A lysine near the end of a helix marked the site chosen on the crossover junction endodeoxyribonuclease RusA. Its long, positively charged side chain lay between small helical residues and a polar loop, with a phenylalanine-bearing strand nearby.

Target sequence: MQIKFFMPMIPPTVTHQEHKVMVRKGKPYFYEPAELKAARSKLLTSVGKHNPEVPLKGPIRLVTKWIWEKDGQGFEYKTTKPDTDNLIKLLKDCMTKVGFWEDDAQVASEITEKFYGDIPGIFVQVETL

Starting antibody Fv: VH: QVQLQESGPGLVKPSETLSLTCTVSGFSVSYFQSHWVRQAPGKGLEWLGVILPIEVTDYNTPFTSRLTISVDTSKNQFSLKLSSVTAADTAVYYCARGASGYLGHWGQGTLVTVSS VL: EIVLTQSPDFQSVTPKEKVTITCRASQSVFEQVHWYQQKPDQSPKLLIKHASTLVSGIPSRFSGSGSGTDFTLTINSLEAEDAATYYCQQDLSDPETFGQGTKLEIK

The predicted pose of the binder on its target:
């Protein structure tokens, strides 16, 4: 089984690694920044329209291509932050919550690529193996 | 099989709230993309909004201030409320199940007329 | 918002002939287009998903093609029961939108 779609948006530049610290009663507390909460909400809304009729079973290959806007022709690899592992962690959390699979541990094969291109967004391909 | 059925009043007065319920059988609404679509008499289809798993909502822009979509998992139902209705809100209202970008299962539709 | 423009608005067709309905998007929607059939006094019924994938149980005389901005629904050898209004729908960008519809009648 294969699911393939594109979500036009500016991909997030804030990921899990950017927790902020607040001090209360002399003790530090870690909390999620507003920018990360907004990015997660946008991903949930967008990816949640593409979940399959029933959660996928068995091993999964997940291929994602994250495209930021750039003036120019064709795709170029993006070699600056955010890091691919942080991006895919955020997306897999969202995909799990909206019912693509029961557990993201089912993702046994994972390819994450970052690009500059003409149309910003996130390409997602999910394939059962 | 998955089945959807709309229910609610067929006549609503101007300025009041239109309220509809979609009863689902054959599958849990907890995993549903639960959509509402309407069709004015003799016109095309207009997407109103959706409630996603984990109760995240998304509404078509003209309706953001008037539309509420909610889910009741204990009754396996989801609902539409549209406030401050006018004659322009007269339409057949459909509930539908979304998946993979498309609307694969539809209710039979219910006509709601907005009239004094 | 992405506008989908269908052509023609209306077509009177002879049984057994080939019918082509087009859907043009105001911007590229890749392959994220779906086709629906709506018979009089009935709810819409999904025919084609993702531009070209025929839904299980739909007769093979229906087919879809296209990508980017231009999409077609084809009915090879039209049957009398195919008299209906046909809609395309895109899921690329919020809000989801439908074409204005194409009504087919049998001569």
């Amino acid at each position: 089984m294969q699911i393939k779609f594109f979500m036009p948006m500016i991909p997030p530049t804030v990921t899990h690694q950017e927790h902020k610290v607040m001090v209360r009663k002399g003790k530090p507390y870690f909390y999620e920044p507003a920018e990360l909460k907004a990015a997660r909400s946008k991903l949930l809304t967008s990816v949640g329209k593409h979940n399959p009729e029933v959660p996928l079973k068995g091993p999964i290959r997940l291929v994602t291509k994250w495209i930021w806007e750039k003036d120019g022709q064709g795709f170029e690899y993006k070699t600056t932050k955010p890091d691919t592992d942080n991006l895919i962690k955020l997306l897999k959390d969202c995909m799990t919550k909206v019912g693509f699979w029961e557990d993201d541990a089912q993702v046994a094969s994972e390819i994450t690529e970052k690009f500059y291109g003409d149309i910003p967004g996130i390409f997602v391909q999910v394939e059962t193996l | 099989q998955v089945q959807l059925q709309e229910s609610g009043p067929g006549l609503v007065k101007p300025s009041e709230t239109l309220s509809l319920t979609c009863t689902v059988s054959g599958f849990s609404v907890s995993y549903f993309q639960s959509h509402w679509v309407r069709q004015a008499p003799g016109k095309g289809l207009e997407w109103l909004g959706v409630i996603l798993p984990i109760e995240v909502t998304d509404y078509n822009t003209p309706f953001t201030s008037r539309l509420t979509i909610s889910v009741d998992t204990s009754k396996n139902q989801f609902s539409l409320k549209l406030s401050s209705v006018t004659a322009a809100d007269t339409a057949v209202y459909y509930c539908a199940r979304g998946a993979s970008g498309y609307l694969g299962h539809w209710g039979q539709g219910t006509l709601v007329t907005v009239s004094s | 918002e992405i506008v989908l423009t269908q052509s023609p608005d209306f077509q009177s067709v002879t049984p057994k002939e080939k019918v082509t309905i087009t859907c043009r998007a105001s911007q590229s929607v890749f392959e994220q287009v779906h086709w629906y059939q709506q018979k009089p006094d009935q709810s819409p019924k999904l025919l084609i998903k993702h531009a070209s994938t025929l839904v299980s149980g739909i007769p093979s005389r229906f087919s879809g093609s296209g990508s980017g901005t231009d999409f077609t629904l084809t009915i090879n050898s039209l049957e009398a029961e195919d008299a209906a209004t046909y809609y395309c729908q895109q899921d690329l960008s919020d809000p989801e939108t439908f074409g204005q519809g194409t009504k087919l009648e049998i001569k």

Every structure and binding outcome here was computed rather than measured. Numbering is sequential along each chain.

In the starting model that lysine, target K49, formed salt bridges with heavy-chain D58 and light-chain D94. The heavy chain covered the helix and the following loop, while the light chain met target F5, F6 and P8. This design served as the first lead.

In the first round, light-chain L92Q was predicted to weaken binding greatly. The CDR-L3 leucine had rested against target F6 and P8, and the variant could not be placed reliably on the target. A polar amide was probably a poor match for those nonpolar rings.

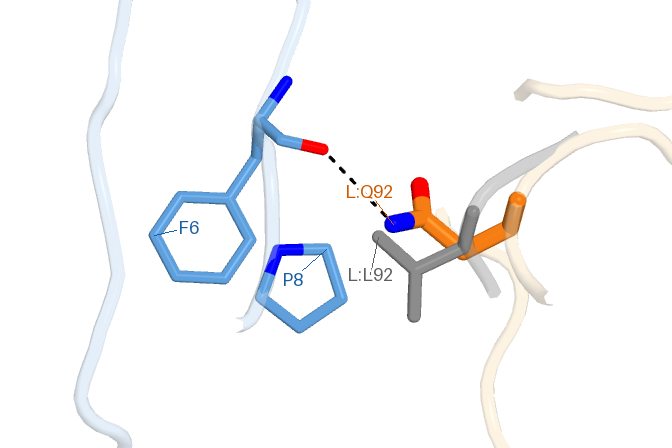
Light-chain L92Q is shown with the old side chain in gray, the new one in orange, and target F6 and P8 in blue. The close-ups each come from a single predicted structure, whose polar contacts are dashed; the text goes by what most predictions agree on, which may be fewer bonds.

Heavy-chain F27M, in CDR-H1, left predicted binding about the same and was not kept. The phenylalanine had leaned on target V54, whereas methionine only grazed target E53. The aromatic contact therefore seemed to contribute little.

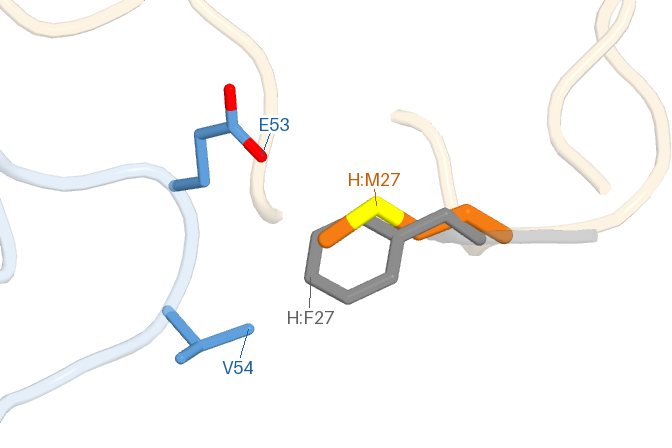
Heavy-chain F27M is shown beside target E53 and V54.

Next came heavy-chain R97G, which was predicted to weaken binding severely. This CDR-H3 arginine had lain against target E53 and hydrogen-bonded to its backbone. Glycine had no side chain to do either, and no dependable complex emerged. Added flexibility at the base of the loop may also have hurt.

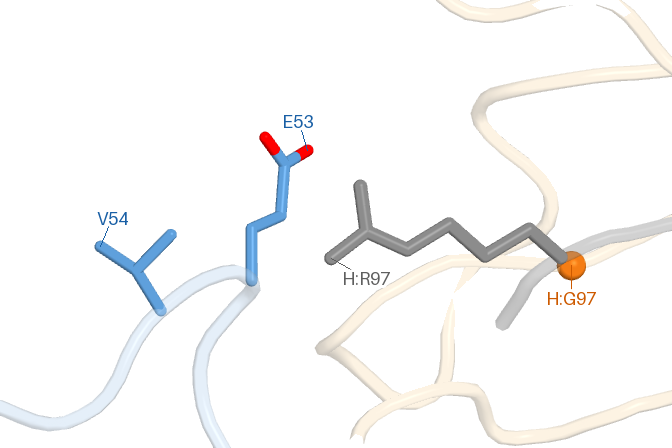
Heavy-chain R97G is laid onto the earlier design's pose, near target E53 and V54.

The replacement heavy-chain L52T was also predicted to weaken binding greatly. In CDR-H2, leucine had covered target T45 and G48, but the shorter threonine scarcely reached T45. Although CDR-H1 gained contacts, heavy-chain R97 lost its hold on target E53. A glycine leaves a hollow on a helix surface, and threonine probably lacked the reach to fill it.

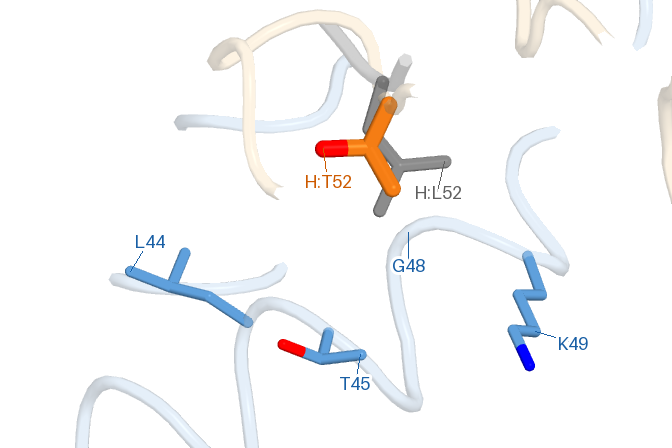
Heavy-chain L52T is shown against target L44, T45, G48 and K49.

Heavy-chain V50I was predicted to weaken binding relative to the current lead. The CDR-H2 valine had only brushed target K49. Isoleucine pressed against the lysine, while heavy-chain D58 lost its own packing there, suggesting that the extra methyl group disturbed an existing fit.

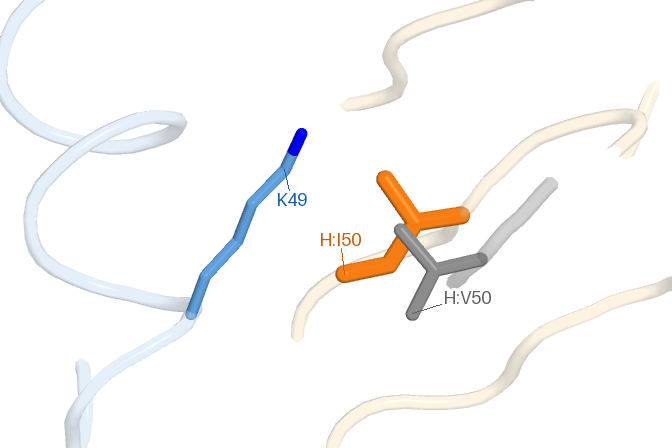
Heavy-chain V50I is shown next to target K49.

With heavy-chain Y31W, the prediction was again for weaker binding. The CDR-H1 tyrosine had made only glancing contact with target N51. Tryptophan hydrogen-bonded to that residue through its own backbone and lay against target P55 and G99. These added contacts did not explain the decline.

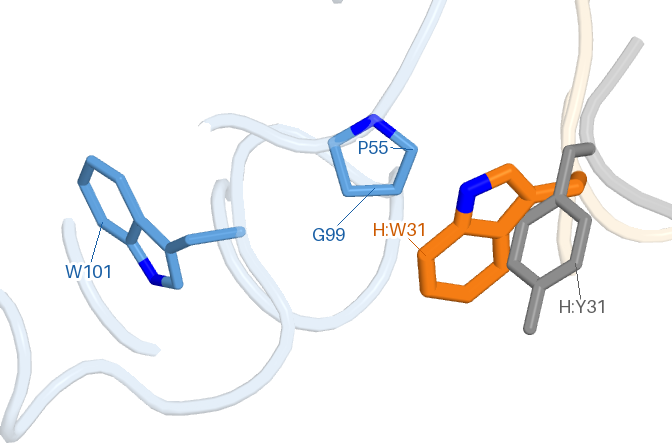
Heavy-chain Y31W is shown among target P55, G99 and W101.

In the seventh round, heavy-chain Q33S was predicted to weaken binding sharply. The CDR-H1 glutamine had packed against target K49 and formed hydrogen bonds to target N51 and the backbone of target G48 and K49. The serine variant gave no trustworthy pose. Its short hydroxyl side chain presumably could not span the helix end as the longer amide had.

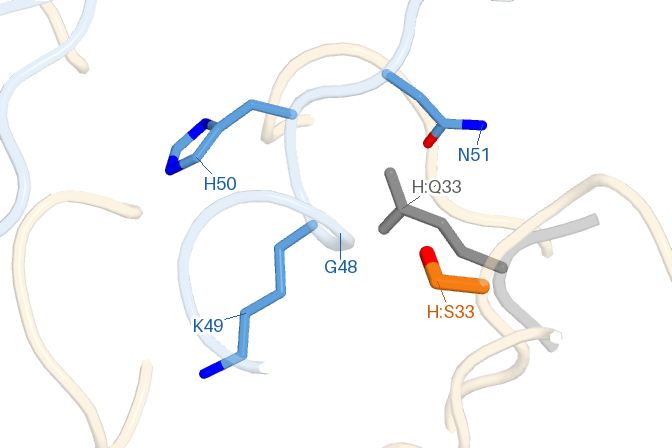
Heavy-chain Q33S is shown with target G48, K49, H50 and N51.

A large loss of predicted binding followed heavy-chain S100Y, in CDR-H3. Serine had shared a backbone-to-backbone hydrogen bond with target N51. Tyrosine retained it and added packing against target M1, I3 and P52. Heavy-chain L52 gained contact with target K49, and heavy-chain R97 exchanged its bond to the backbone of target E53 for a salt bridge. The ring may have strained the loop, though the contacts alone did not account for the result.

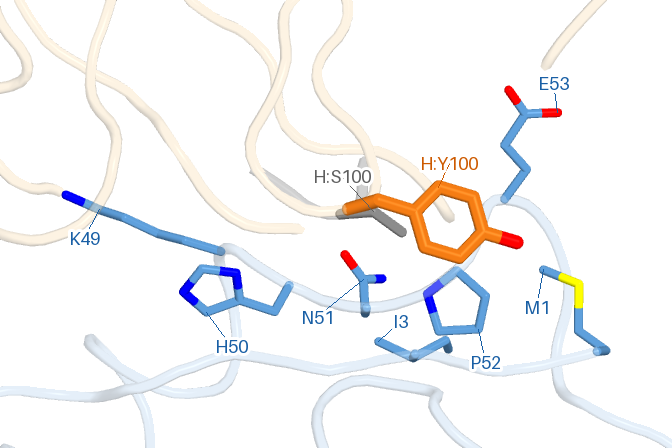
Heavy-chain S100Y is shown with target M1, I3 and the stretch from K49 to E53.

Light-chain L92S was predicted to weaken binding. Serine merely skimmed target F6, M7 and P8, where leucine had packed against F6 and P8. A new hydrogen bond from light-chain D91 to target H50 apparently did not compensate. The loss was milder than with glutamine, but both polar replacements pointed to a need for hydrophobic bulk.

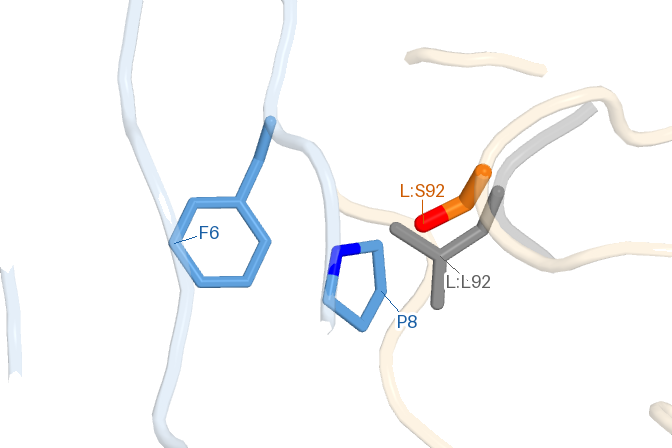
Light-chain L92S is shown facing target F6 and P8.

Heavy-chain L52Q made little difference to predicted binding, and the current lead stood. Glutamine preserved leucine's contacts with target T45 and G48 and added a hydrogen bond to the T45 backbone. Heavy-chain Y31 gained contacts along the target loop, while heavy-chain I54 parted from target K97 and heavy-chain D58 from target K49. Set beside threonine, this suggested that reach mattered more here than strict hydrophobicity.

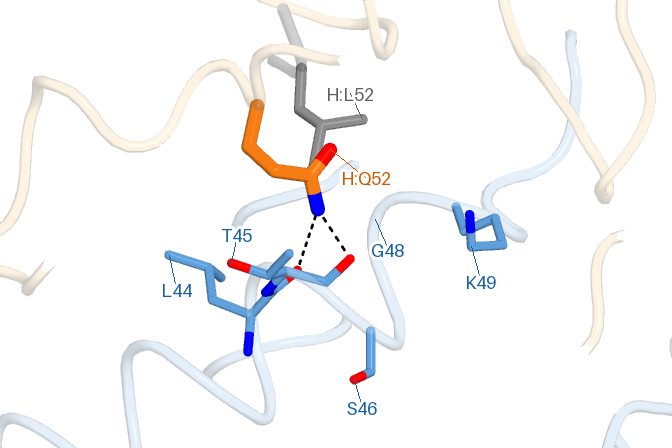
Heavy-chain L52Q is shown along target L44, T45, S46, G48 and K49.

Heavy-chain I54Y was predicted to weaken binding by a wide margin. The CDR-H2 isoleucine had touched both target L44 and K97, whereas tyrosine kept only K97. A compact, branched side chain probably fitted between them better than a long, flat ring.

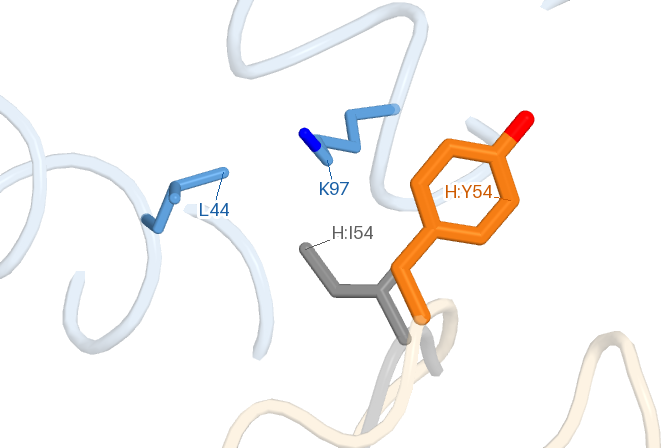
Heavy-chain I54Y is shown near target L44 and K97.

Predicted binding was essentially unchanged by heavy-chain D58Q, which was not carried forward. Glutamine stayed against target T45 but gave up the aspartate's packing and salt bridge with target K49. Light-chain E96 formed a salt bridge with the lysine instead, which may have offset the loss.

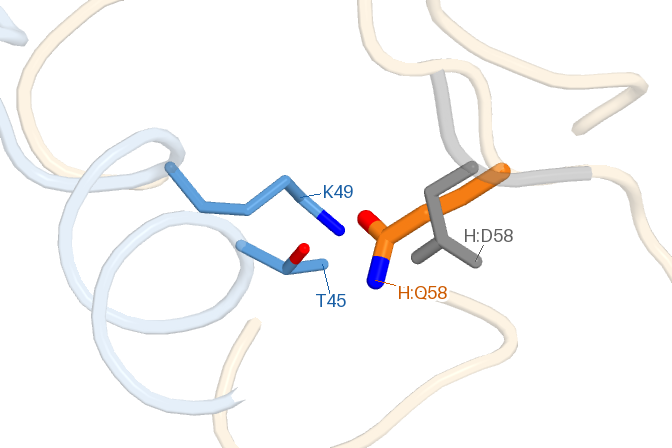
Heavy-chain D58Q is shown beside target T45 and K49.

Light-chain E96W was predicted to strengthen binding, and the variant became the current lead. The CDR-L3 glutamate had made no lasting contact with the target, but tryptophan lay against target K49. Heavy-chain V50 also closed on the lysine, and heavy-chain Q33 on target N51. Heavy-chain L52 lost contact with target T45, and heavy-chain D58 kept its salt bridge to K49 but not its packing there. The indole likely helped by covering the lysine's hydrocarbon stem while the aspartates paired with its charge.

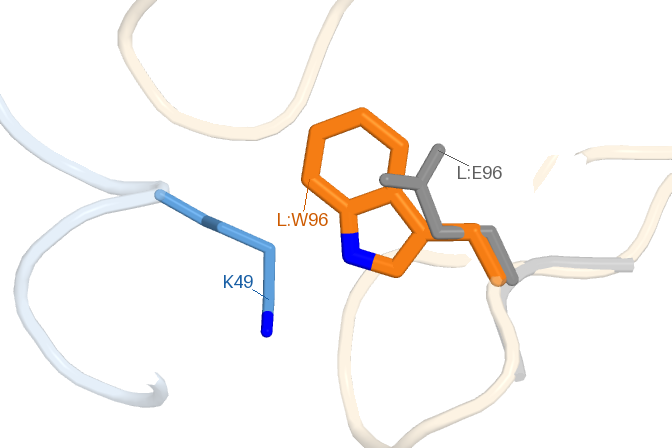
Light-chain E96W is shown next to target K49.

On this background, heavy-chain D58N had no appreciable effect on predicted binding and was set aside. The aspartate's salt bridge with target K49 and contact with target T45 gave way to a hydrogen bond to K49. Heavy-chain L52 and P53 picked up target T45 and V98, respectively. As with glutamine, the charge seemed dispensable, perhaps because light-chain D94 still supplied one.

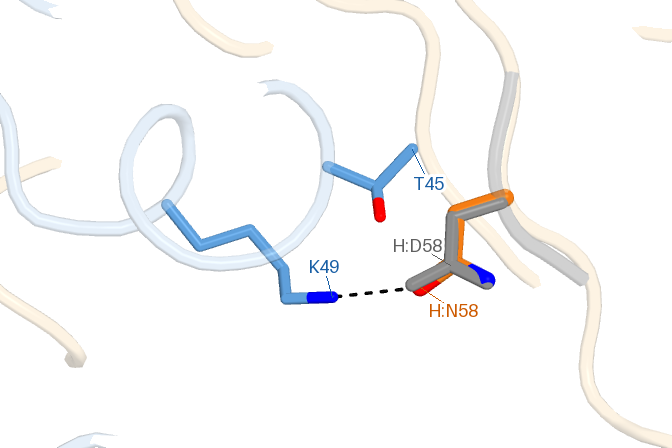
Heavy-chain D58N is shown with target T45 and K49.

Heavy-chain F32G was predicted to strengthen binding over the current lead and was kept. The CDR-H1 phenylalanine had had no stable target contact, whereas the glycine backbone hydrogen-bonded to target N51. Heavy-chain F27 settled against target E53 and V54, and heavy-chain Y31 against target P55. In exchange, heavy-chain I54 left target L44, and heavy-chain R97 lost its bond to the target E53 backbone. Removing the ring plausibly let CDR-H1 fit the target loop more closely.

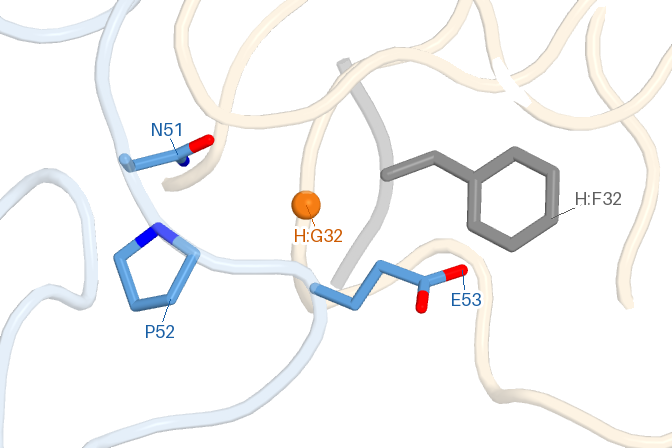
Heavy-chain F32G is shown beside target N51, P52 and E53.

The best design of the series combined light-chain E96W with heavy-chain F32G. Its interface was modelled with confidence, and it was predicted to bind far more strongly than the start.

Final sequence: VH: QVQLQESGPGLVKPSETLSLTCTVSGFSVSYGQSHWVRQAPGKGLEWLGVILPIEVTDYNTPFTSRLTISVDTSKNQFSLKLSSVTAADTAVYYCARGASGYLGHWGQGTLVTVSS VL: EIVLTQSPDFQSVTPKEKVTITCRASQSVFEQVHWYQQKPDQSPKLLIKHASTLVSGIPSRFSGSGSGTDFTLTINSLEAEDAATYYCQQDLSDPWTFGQGTKLEIK

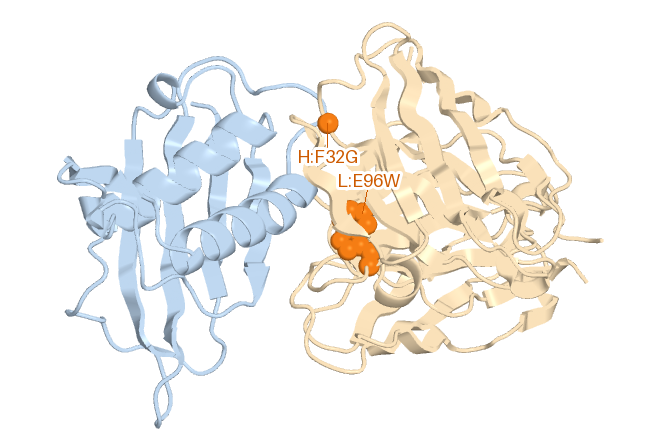
The whole final complex is shown with the target in pale blue, the binder in pale orange, and the side chains that differ from the start as orange spheres.

Overall, the predictions favored enclosing target K49 with a tryptophan at light-chain 96 and a valine at heavy-chain 50. Light-chain D94, which was never varied, supplied a countercharge, and heavy-chain 58 could be aspartate or a neutral amide. At the helix end and target N51, they favored hydrogen bonds from the long amide of heavy-chain Q33 and from the backbones of small residues, heavy-chain G32, S100 and G101. On the flanks, they preferred hydrophobic light-chain L92 against target F6 and P8, a side chain of leucine's or glutamine's reach at heavy-chain 52, and isoleucine at heavy-chain 54. Heavy-chain R97 was also worth retaining, although both it and heavy-chain I54 shed contacts in the best design, so their value may have lain partly in shaping the loops.

The predictions disfavored polar residues at light-chain 92, shortened side chains at heavy-chain 33, 52 and 97, and extra bulk at heavy-chain 31, 50, 54 and 100, even where that bulk made new contacts.